Designing a minibinder against adenylate kinase isoenzyme 6

How do you cover a patch of oily side chains when charged and polar groups sit right beside it? That is the problem at a mostly helical site on adenylate kinase isoenzyme 6, where isoleucines and aromatic rings lie among acids and amides. Burying carbon is generally favorable, but a polar group stripped of water needs a new partner.

The target sequence is: MAVCLTLCACLSLGTPGVGKSTLGKELASRTGLTYISVGDLAKEEELYDGFDEEYECPILDEDRVIDELEDKMSEGGVIVDYHGCDFFPEHWFHIVFVLRTDNSFLYDRLESRGYKGKKLQDNIQCEIFQTLYEEAMLSYSKEIVHQLPSNTPEDLERNVDQIVQWIEQWSKDNN

The starting binder, 76 residues long, is: GEELREKIEKFEEIVEEFFRWFEWLLTRAAAKGPSEEAEKEYREIMREFGEWMKRFERKFEEVMEFREEELAKALQ

Predicted structure:
């Protein structure tokens, strides 16, 4: 017998360097949900429309990202990560995590990845000004938006345990 | 009101986080010892501090614009 279950969809937000992909992959391993990096998807499928000459990077084609994800989001059971959230349909996600990293840790991580100059400073600004948290609070019901510290491996383990428990409880409540 | 108070408290937290980070940057630079590279790093950190003060000024102006809008509504 095929059983149709309502499956949780999670959005993981953070500036580059906060550990979104590490968290997402670990959650996928622990829960069986499918991990999707919007950044990787955009790169693989060339989901860009234009070029930002100031930051020397392609501009994300948000409509094409939505089209690319639509089938997977209707199935549910996904963990999506990105560094923005104001263009996703609101109903796609049941919980939203905003990963927060202390500026010292973030600065070191971004430097080690080769970030420098304006790009480095703008990412630190995004974290210091809590830009992604504000965007999430404007885009989603505050009851589903959660800030999580992401500084240490211990934070990662705690976050994974908490999110797995939340997903299991959500599944019970919705099935 | 309560929303203005929250915006002010958030701004204060952001400033405190910045100064902790800025102090860490200076400490990290000092730990490298005296050298031409350390002096260049120090000058760059101080230049960025000036740019950060401009960013905080713009952020504070946003909070003050919100207050002016709230006052205008209250006088309606």
């Amino acid at each position: 017998m095929a059983v149709c279950l309502t499956l949780c969809a999670c959005l993981s937000l953070g500036t580059p360097g906060v550990g979104k992909s590490t968290l997402g992959k670990e959650l996928a391993s622990r829960t069986g949900l499918t991990y999707i990096s919007v950044g990787d998807l955009a790169k693989e499928e060339e989901l860009y429309d234009g070029f930002d000459e100031e930051y020397e990077c392609p501009i994300l084609d948000e409509d094409r990202v939505i089209d690319e994800l639509e089938d997977k989001m209707s199935e549910g059971g996904v963990i999506v990560d990105y560094h923005g959230c104001d263009f996703f349909p609101e109903h796609w996600f049941h919980i939203v995590f905003v990963l927060r990293t202390d500026n010292s840790f973030l600065y070191d991580r971004l430097e080690s990845r080769g970030y420098k100059g304006k790009k480095l400073q703008d990412n630190i600004q995004c974290e210091i000004f809590q830009t992604l948290y504000e965007e999430a609070m404007l885009s989603y019901s505050k009851e589903i938006v959660h800030q999580l510290p992401s500084n240490t491996p211990e934070d990662l383990e705690r976050n994974v345990d908490q999110i797995v428990q939340w997903i299991e409880q959500w599944s019970k409540d919705n099935n | 009101g309560e929303e203005l108070r929250e915006k002010i408290e958030k701004f204060e937290e952001i400033v405190e986080e910045f100064f902790r980070w800025f102090e860490w940057l200076l400490t990290r630079a000092a730990a490298k010892g005296p050298s031409e590279e350390a002096e260049k790093e120090y000058r760059e950190i101080m230049r960025e501090f000036g740019e950060w003060m401009k960013r905080f000024e713009r952020k504070f102006e946003e909070v003050m614009e919100f207050r002016e809008e709230e006052l205008a509504k209250a006088l309606q």

The binder's first helix lays I14, F18 and W21 around the target's I128, with W24, L25 and R28 against the target's Y107. Its second helix brings W52, R55, F56 and K59 to the target's F129. All structures and binding outcomes here are computational estimates, and none has been measured. Each mutant is made from the best design so far and compared with it, and its edits carry forward only if it improves on that design.

What happens with W24→Y + W52→Q? The mutant is a poorer predicted binder. W24 lies against the target's S104, Y107 and D108, while W52 covers I124, Q125, I128 and F129 and hydrogen-bonds to Q121. The mutant has no reliable modelled position. Both replacements probably bury less surface, but their effects cannot be separated.

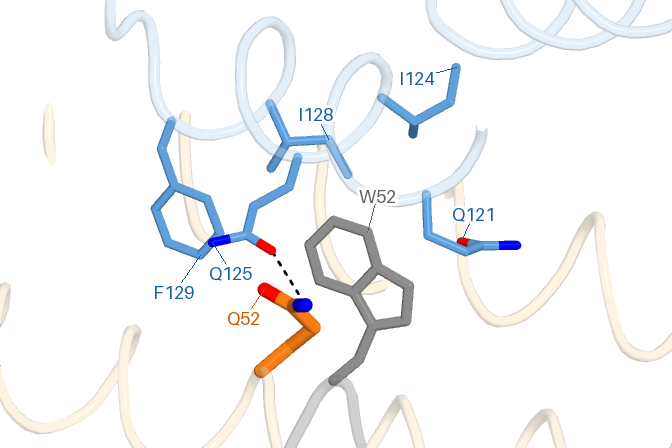
W52→Q, with the old side chain in gray, the new one in orange and target residues Q121, I124, Q125, I128 and F129 in blue. These views use one predicted model apiece and draw its polar contacts as dashes; the text counts only contacts that most of the models share.

How does W21→I + K59→R fare? The pair is predicted to destabilize the complex. W21 touches the target's N103, Y107, I124 and I128, and K59 meets F129 and forms a salt bridge with E134. The new contacts are uncertain. Arginine keeps the charge whereas isoleucine gives up a broad ring, though either edit could be responsible.

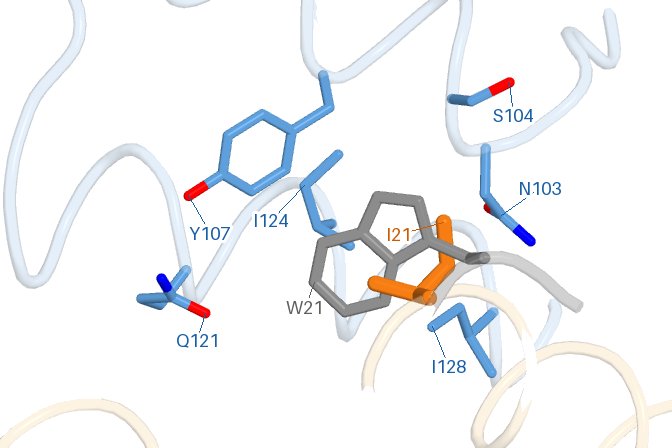
W21→I among target residues including N103, Y107, I124 and I128.

What does F18→V do? It makes a poorer predicted binder. F18 rests on the target's I128, and the mutant cannot be placed with confidence. Valine is also hydrophobic, but may be too short to span the gap.

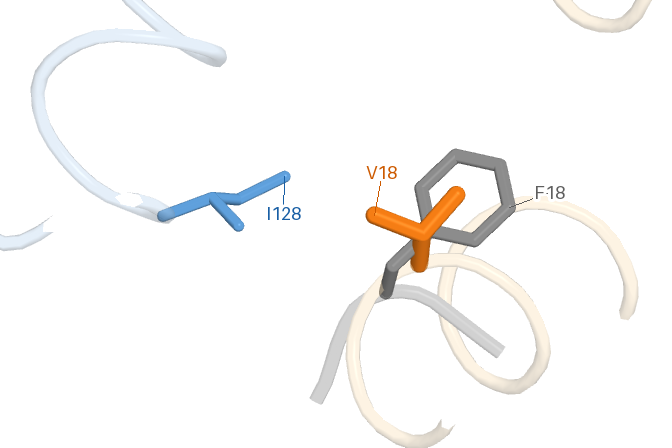
F18→V beside the target's I128.

And K10→T + W24→S? Predicted binding weakens. On the first helix, K10 touches the target's Q130 and pairs with E134, while W24 covers the area around Y107. No dependable arrangement emerges, and small hydroxyl side chains plausibly replace neither the charge nor the ring.

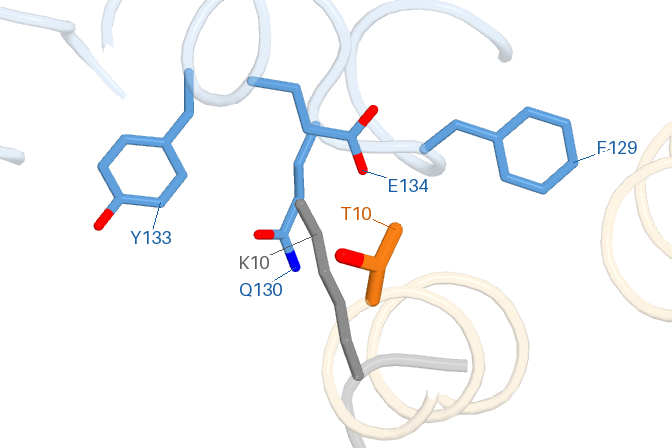
K10→T, overlaid on the earlier design's pose, near the target's F129, Q130, Y133 and E134.

What about swapping isomers with I14→L? This is predicted to destabilize the complex. I14 fits against the target's I128 and F129, and where leucine would sit is unresolved. Since the two side chains are equal in size, the position of the branch seems to matter.

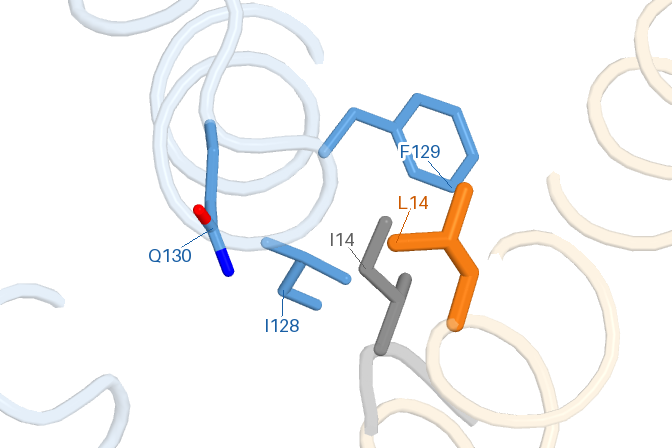
I14→L beside the target's I128, F129 and Q130.

Where does L25→I + F56→E lead? It gives a poorer predicted binder. L25 leans on the target's Y107 and F56 on F129, but the mutant's contacts cannot be trusted. A carboxylate beside the nonpolar F129 is a likely cost, although that edit is not tested alone.

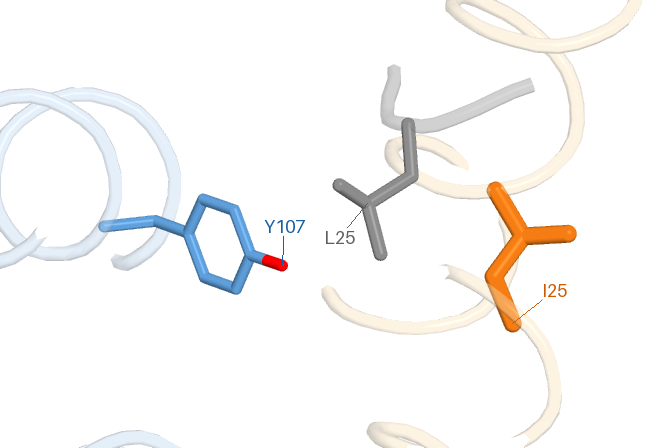
L25→I, superimposed on the earlier design's pose, beside the target's Y107.

What follows from K10→S by itself? The complex is predicted to be less stable. Serine cannot reproduce lysine's salt bridge to the target's E134 and is probably too short to reach Q130. That remains an inference, because the binder's placement is uncertain.

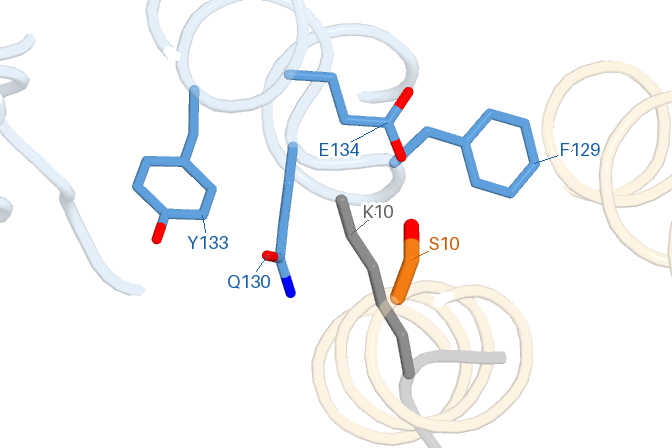
K10→S, overlaid on the earlier design's pose, near the target's F129, Q130, Y133 and E134.

How about W21→F? The mutant is a better predicted binder, and the edit is kept. Phenylalanine touches the same target residues as tryptophan, N103, Y107, I124 and I128, while the binder's K59 leaves F129. These contacts do not explain the gain, but a compact ring may fit the space more comfortably.

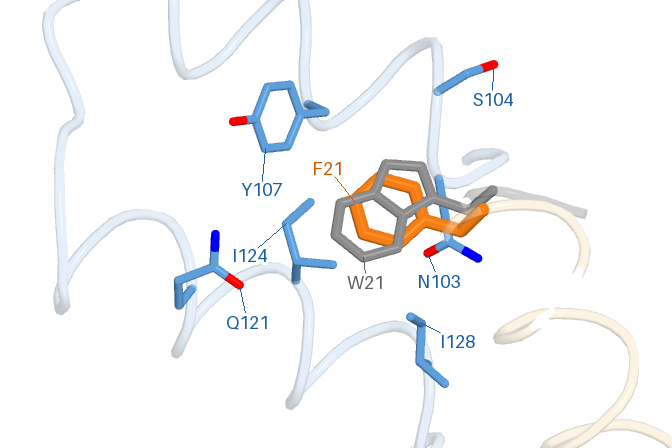
W21→F among target residues including N103, Y107, I124 and I128.

With F21 in place, what does K10→V + E17→P do? It is predicted to destabilize the complex. K10 now hydrogen-bonds to the target's Q130, and E17, also on the first helix, only grazes R100 and N103. The mutant finds no convincing position. Valine's side chain cannot make that bond and proline tends to break helices, so both may contribute.

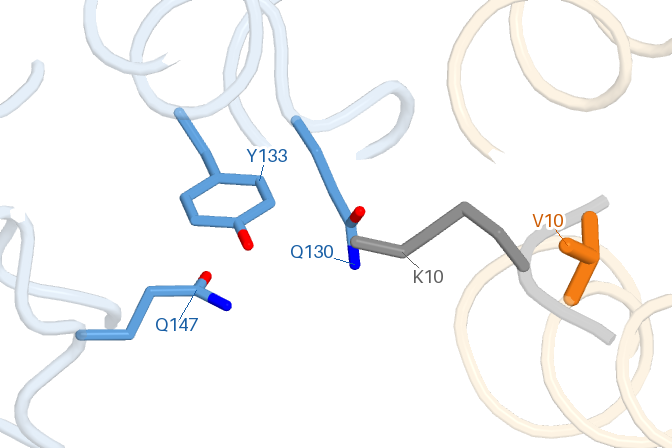
K10→V near the target's Q130, Y133 and Q147.

What is the effect of E48→M, on the second helix? It is predicted to stabilize the complex and is carried forward. Both side chains lie against the target's Q121, but methionine presumably costs less to remove from water. Elsewhere, the binder's E6 gains a salt bridge to K142, its K10 meets Y133 and its E13 hydrogen-bonds to Q130, while its I14 leaves I128 and its W52 leaves F129. The benefit may therefore extend beyond the edited position.

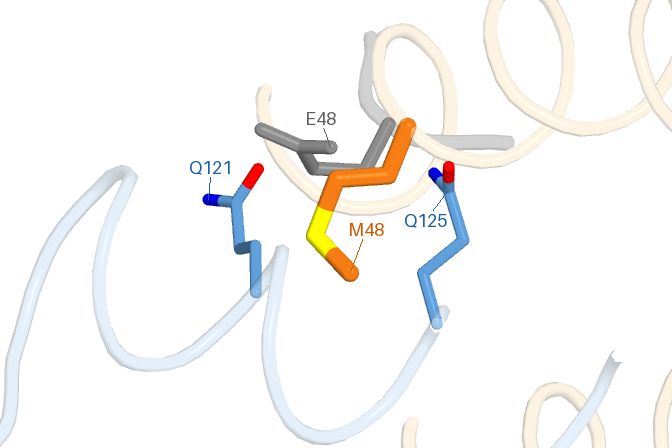
E48→M beside the target's Q121 and Q125.

How does R28→P turn out? It makes a far poorer predicted binder. R28 lies along the target's Y107 and forms salt bridges with D108 and E111. Proline has no charge and may distort the first helix, and no reliable complex is modelled.

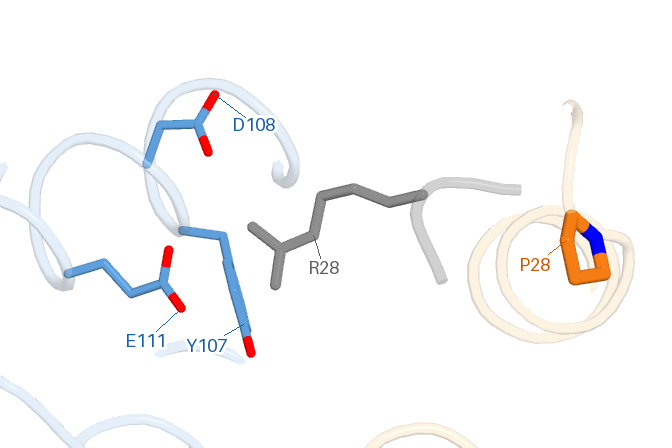
R28→P, superimposed on the earlier design's pose, near the target's Y107, D108 and E111.

What if the edit is R28→N instead? Predicted binding again falls sharply, with no trustworthy placement. Asparagine lacks proline's backbone constraint, so the simplest shared explanation is the loss of a long, positive side chain that reaches the target's D108 and E111.

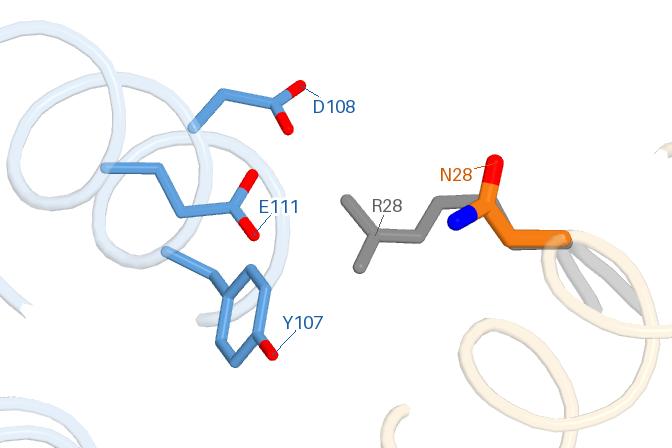
R28→N, overlaid on the earlier design's pose, near the target's Y107, D108 and E111.

What comes of L25→I + R55→L? The mutant is a better predicted binder, and both edits carry forward. Binder position 25 still touches the target's Y107. L55 gives up arginine's hydrogen bonds to the target's Q125 and T131 but stays against Q125 and F129. Leucine may suit the edge of that aromatic ring, though the credit belongs to the pair.

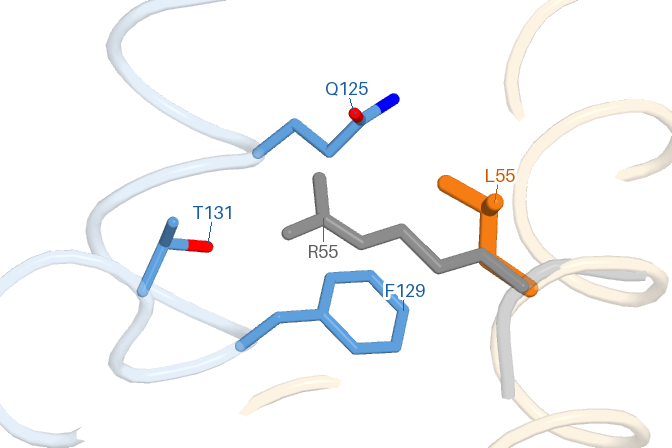
R55→L beside the target's Q125, F129 and T131.

And E13→F + F56→Y? Together they are predicted to destabilize the complex greatly. On the first helix, F13 touches the target's Q130 without glutamate's hydrogen bond, and Y56 only brushes F129, where phenylalanine sits closely. The binder's I14 also leaves Q130 and its E44 loses a hydrogen bond to Q121, although its W52 gains one to Q125. A nonpolar ring beside an amide and a hydroxyl beside a nonpolar ring may both be mismatches.

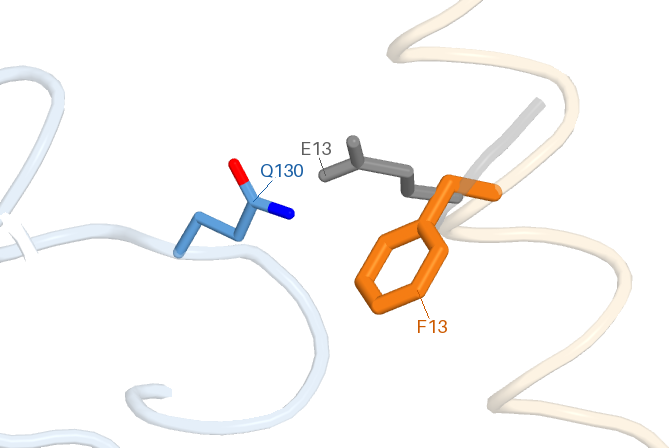
E13→F beside the target's Q130.

How does F21→E + W24→L compare? It is a much poorer predicted binder. Between them, the original rings cover the target's N103, S104, Y107, D108, I124 and I128. The new contacts are unresolved, but burying a charge and shrinking the neighboring side chain could each be costly.

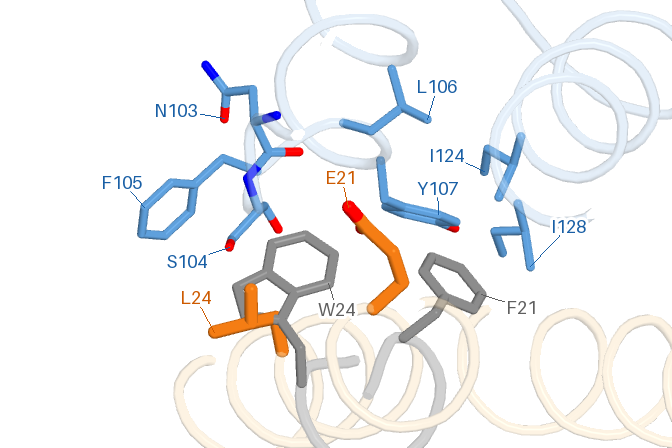
F21→E + W24→L near target residues including N103, S104, Y107, I124 and I128.

What happens with E17→N + I25→L? The pair is predicted to stabilize the complex, and both edits are kept. E17 skims the target's N103 and I128, N17 skims only N103, and the restored L25 stays on Y107. The binder's F18 gains contact with I128, its F21 reaches S104 and its W52 hydrogen-bonds to Q125, while its E13 and E44 lose their bonds to Q130 and Q121. The aromatic rings may settle more closely, but neither edit can be credited alone.

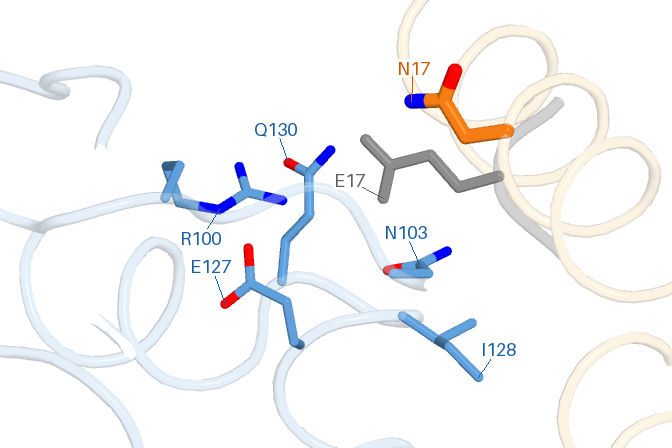
E17→N near the target's R100, N103, E127, I128 and Q130.

What does L25→Y bring? It yields a poorer predicted binder. Tyrosine still meets the target's Y107 and the binder's W52 regains F129, but its F21 loses S104 and I128. The larger side chain may nudge F21 out of place.

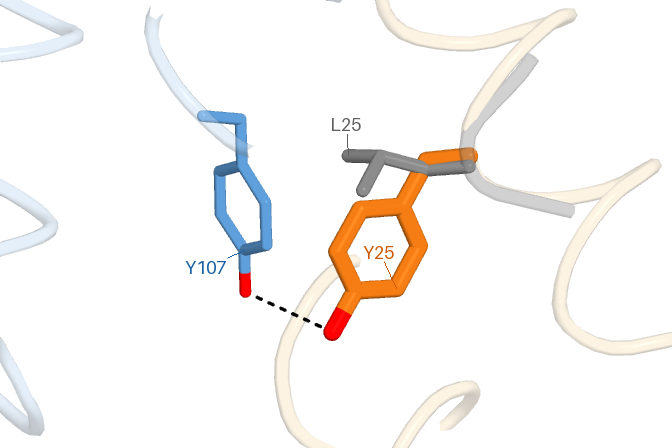
L25→Y beside the target's Y107.

How does K10→Q fare? Predicted binding is about the same, so K10 stays. Glutamine keeps the hydrogen bond to the target's Q130, adds one to E134 and lies against E134 instead of Q130. In this design, length and hydrogen bonding seem to matter more here than charge.

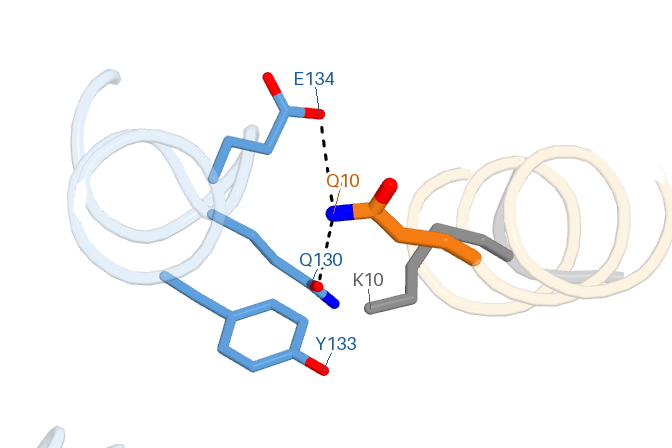
K10→Q near the target's Q130, Y133 and E134.

The best design overall carries E17→N + W21→F + E48→M + R55→L. It is a far better predicted binder than the start, and its interface is modelled with confidence.

Its sequence is: GEELREKIEKFEEIVENFFRFFEWLLTRAAAKGPSEEAEKEYREIMRMFGEWMKLFERKFEEVMEFREEELAKALQ

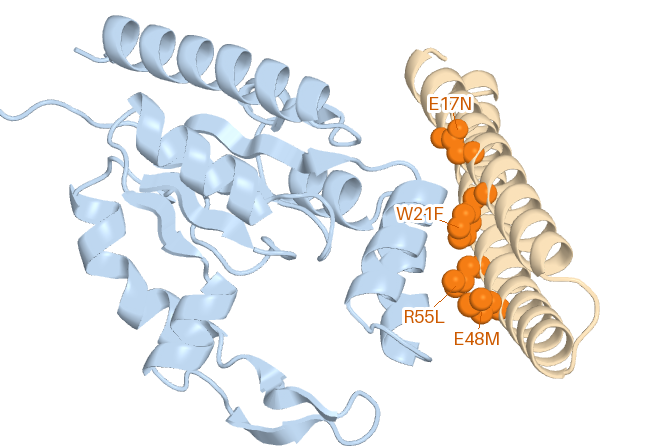
The whole final complex, with the target in pale blue, the binder in pale orange and side chains that differ from the start as orange spheres.

So what does this target want? The predictions favor a closely fitted hydrophobic center. On the binder's first helix, I14 meets the target's F129, aromatic F18, F21 and W24 cover the surface from I128 to Y107, and a modest aliphatic side chain at position 25 rests on Y107. On the second helix, W52 spans the target's I124 and I128, flanked by nonpolar M48 against Y107 and Q121, and by L55 and F56 against F129. The evidence for binder positions 24, 52, 55 and 56 comes only from contacts and paired edits, so it is less firm.

Around that center, the predictions favor long polar side chains: above all R28 for the target's D108 and E111, and also lysine or glutamine at binder position 10 for Q130. In the final model, the binder's K59 pairs with E134, and its R47 and E51 hydrogen-bond to Q121. The predictions argue against short side chains at binder positions 10, 18 and 28, leucine at 14 and tyrosine at 25, and, more tentatively, against acids in the hydrophobic center and proline within the first helix.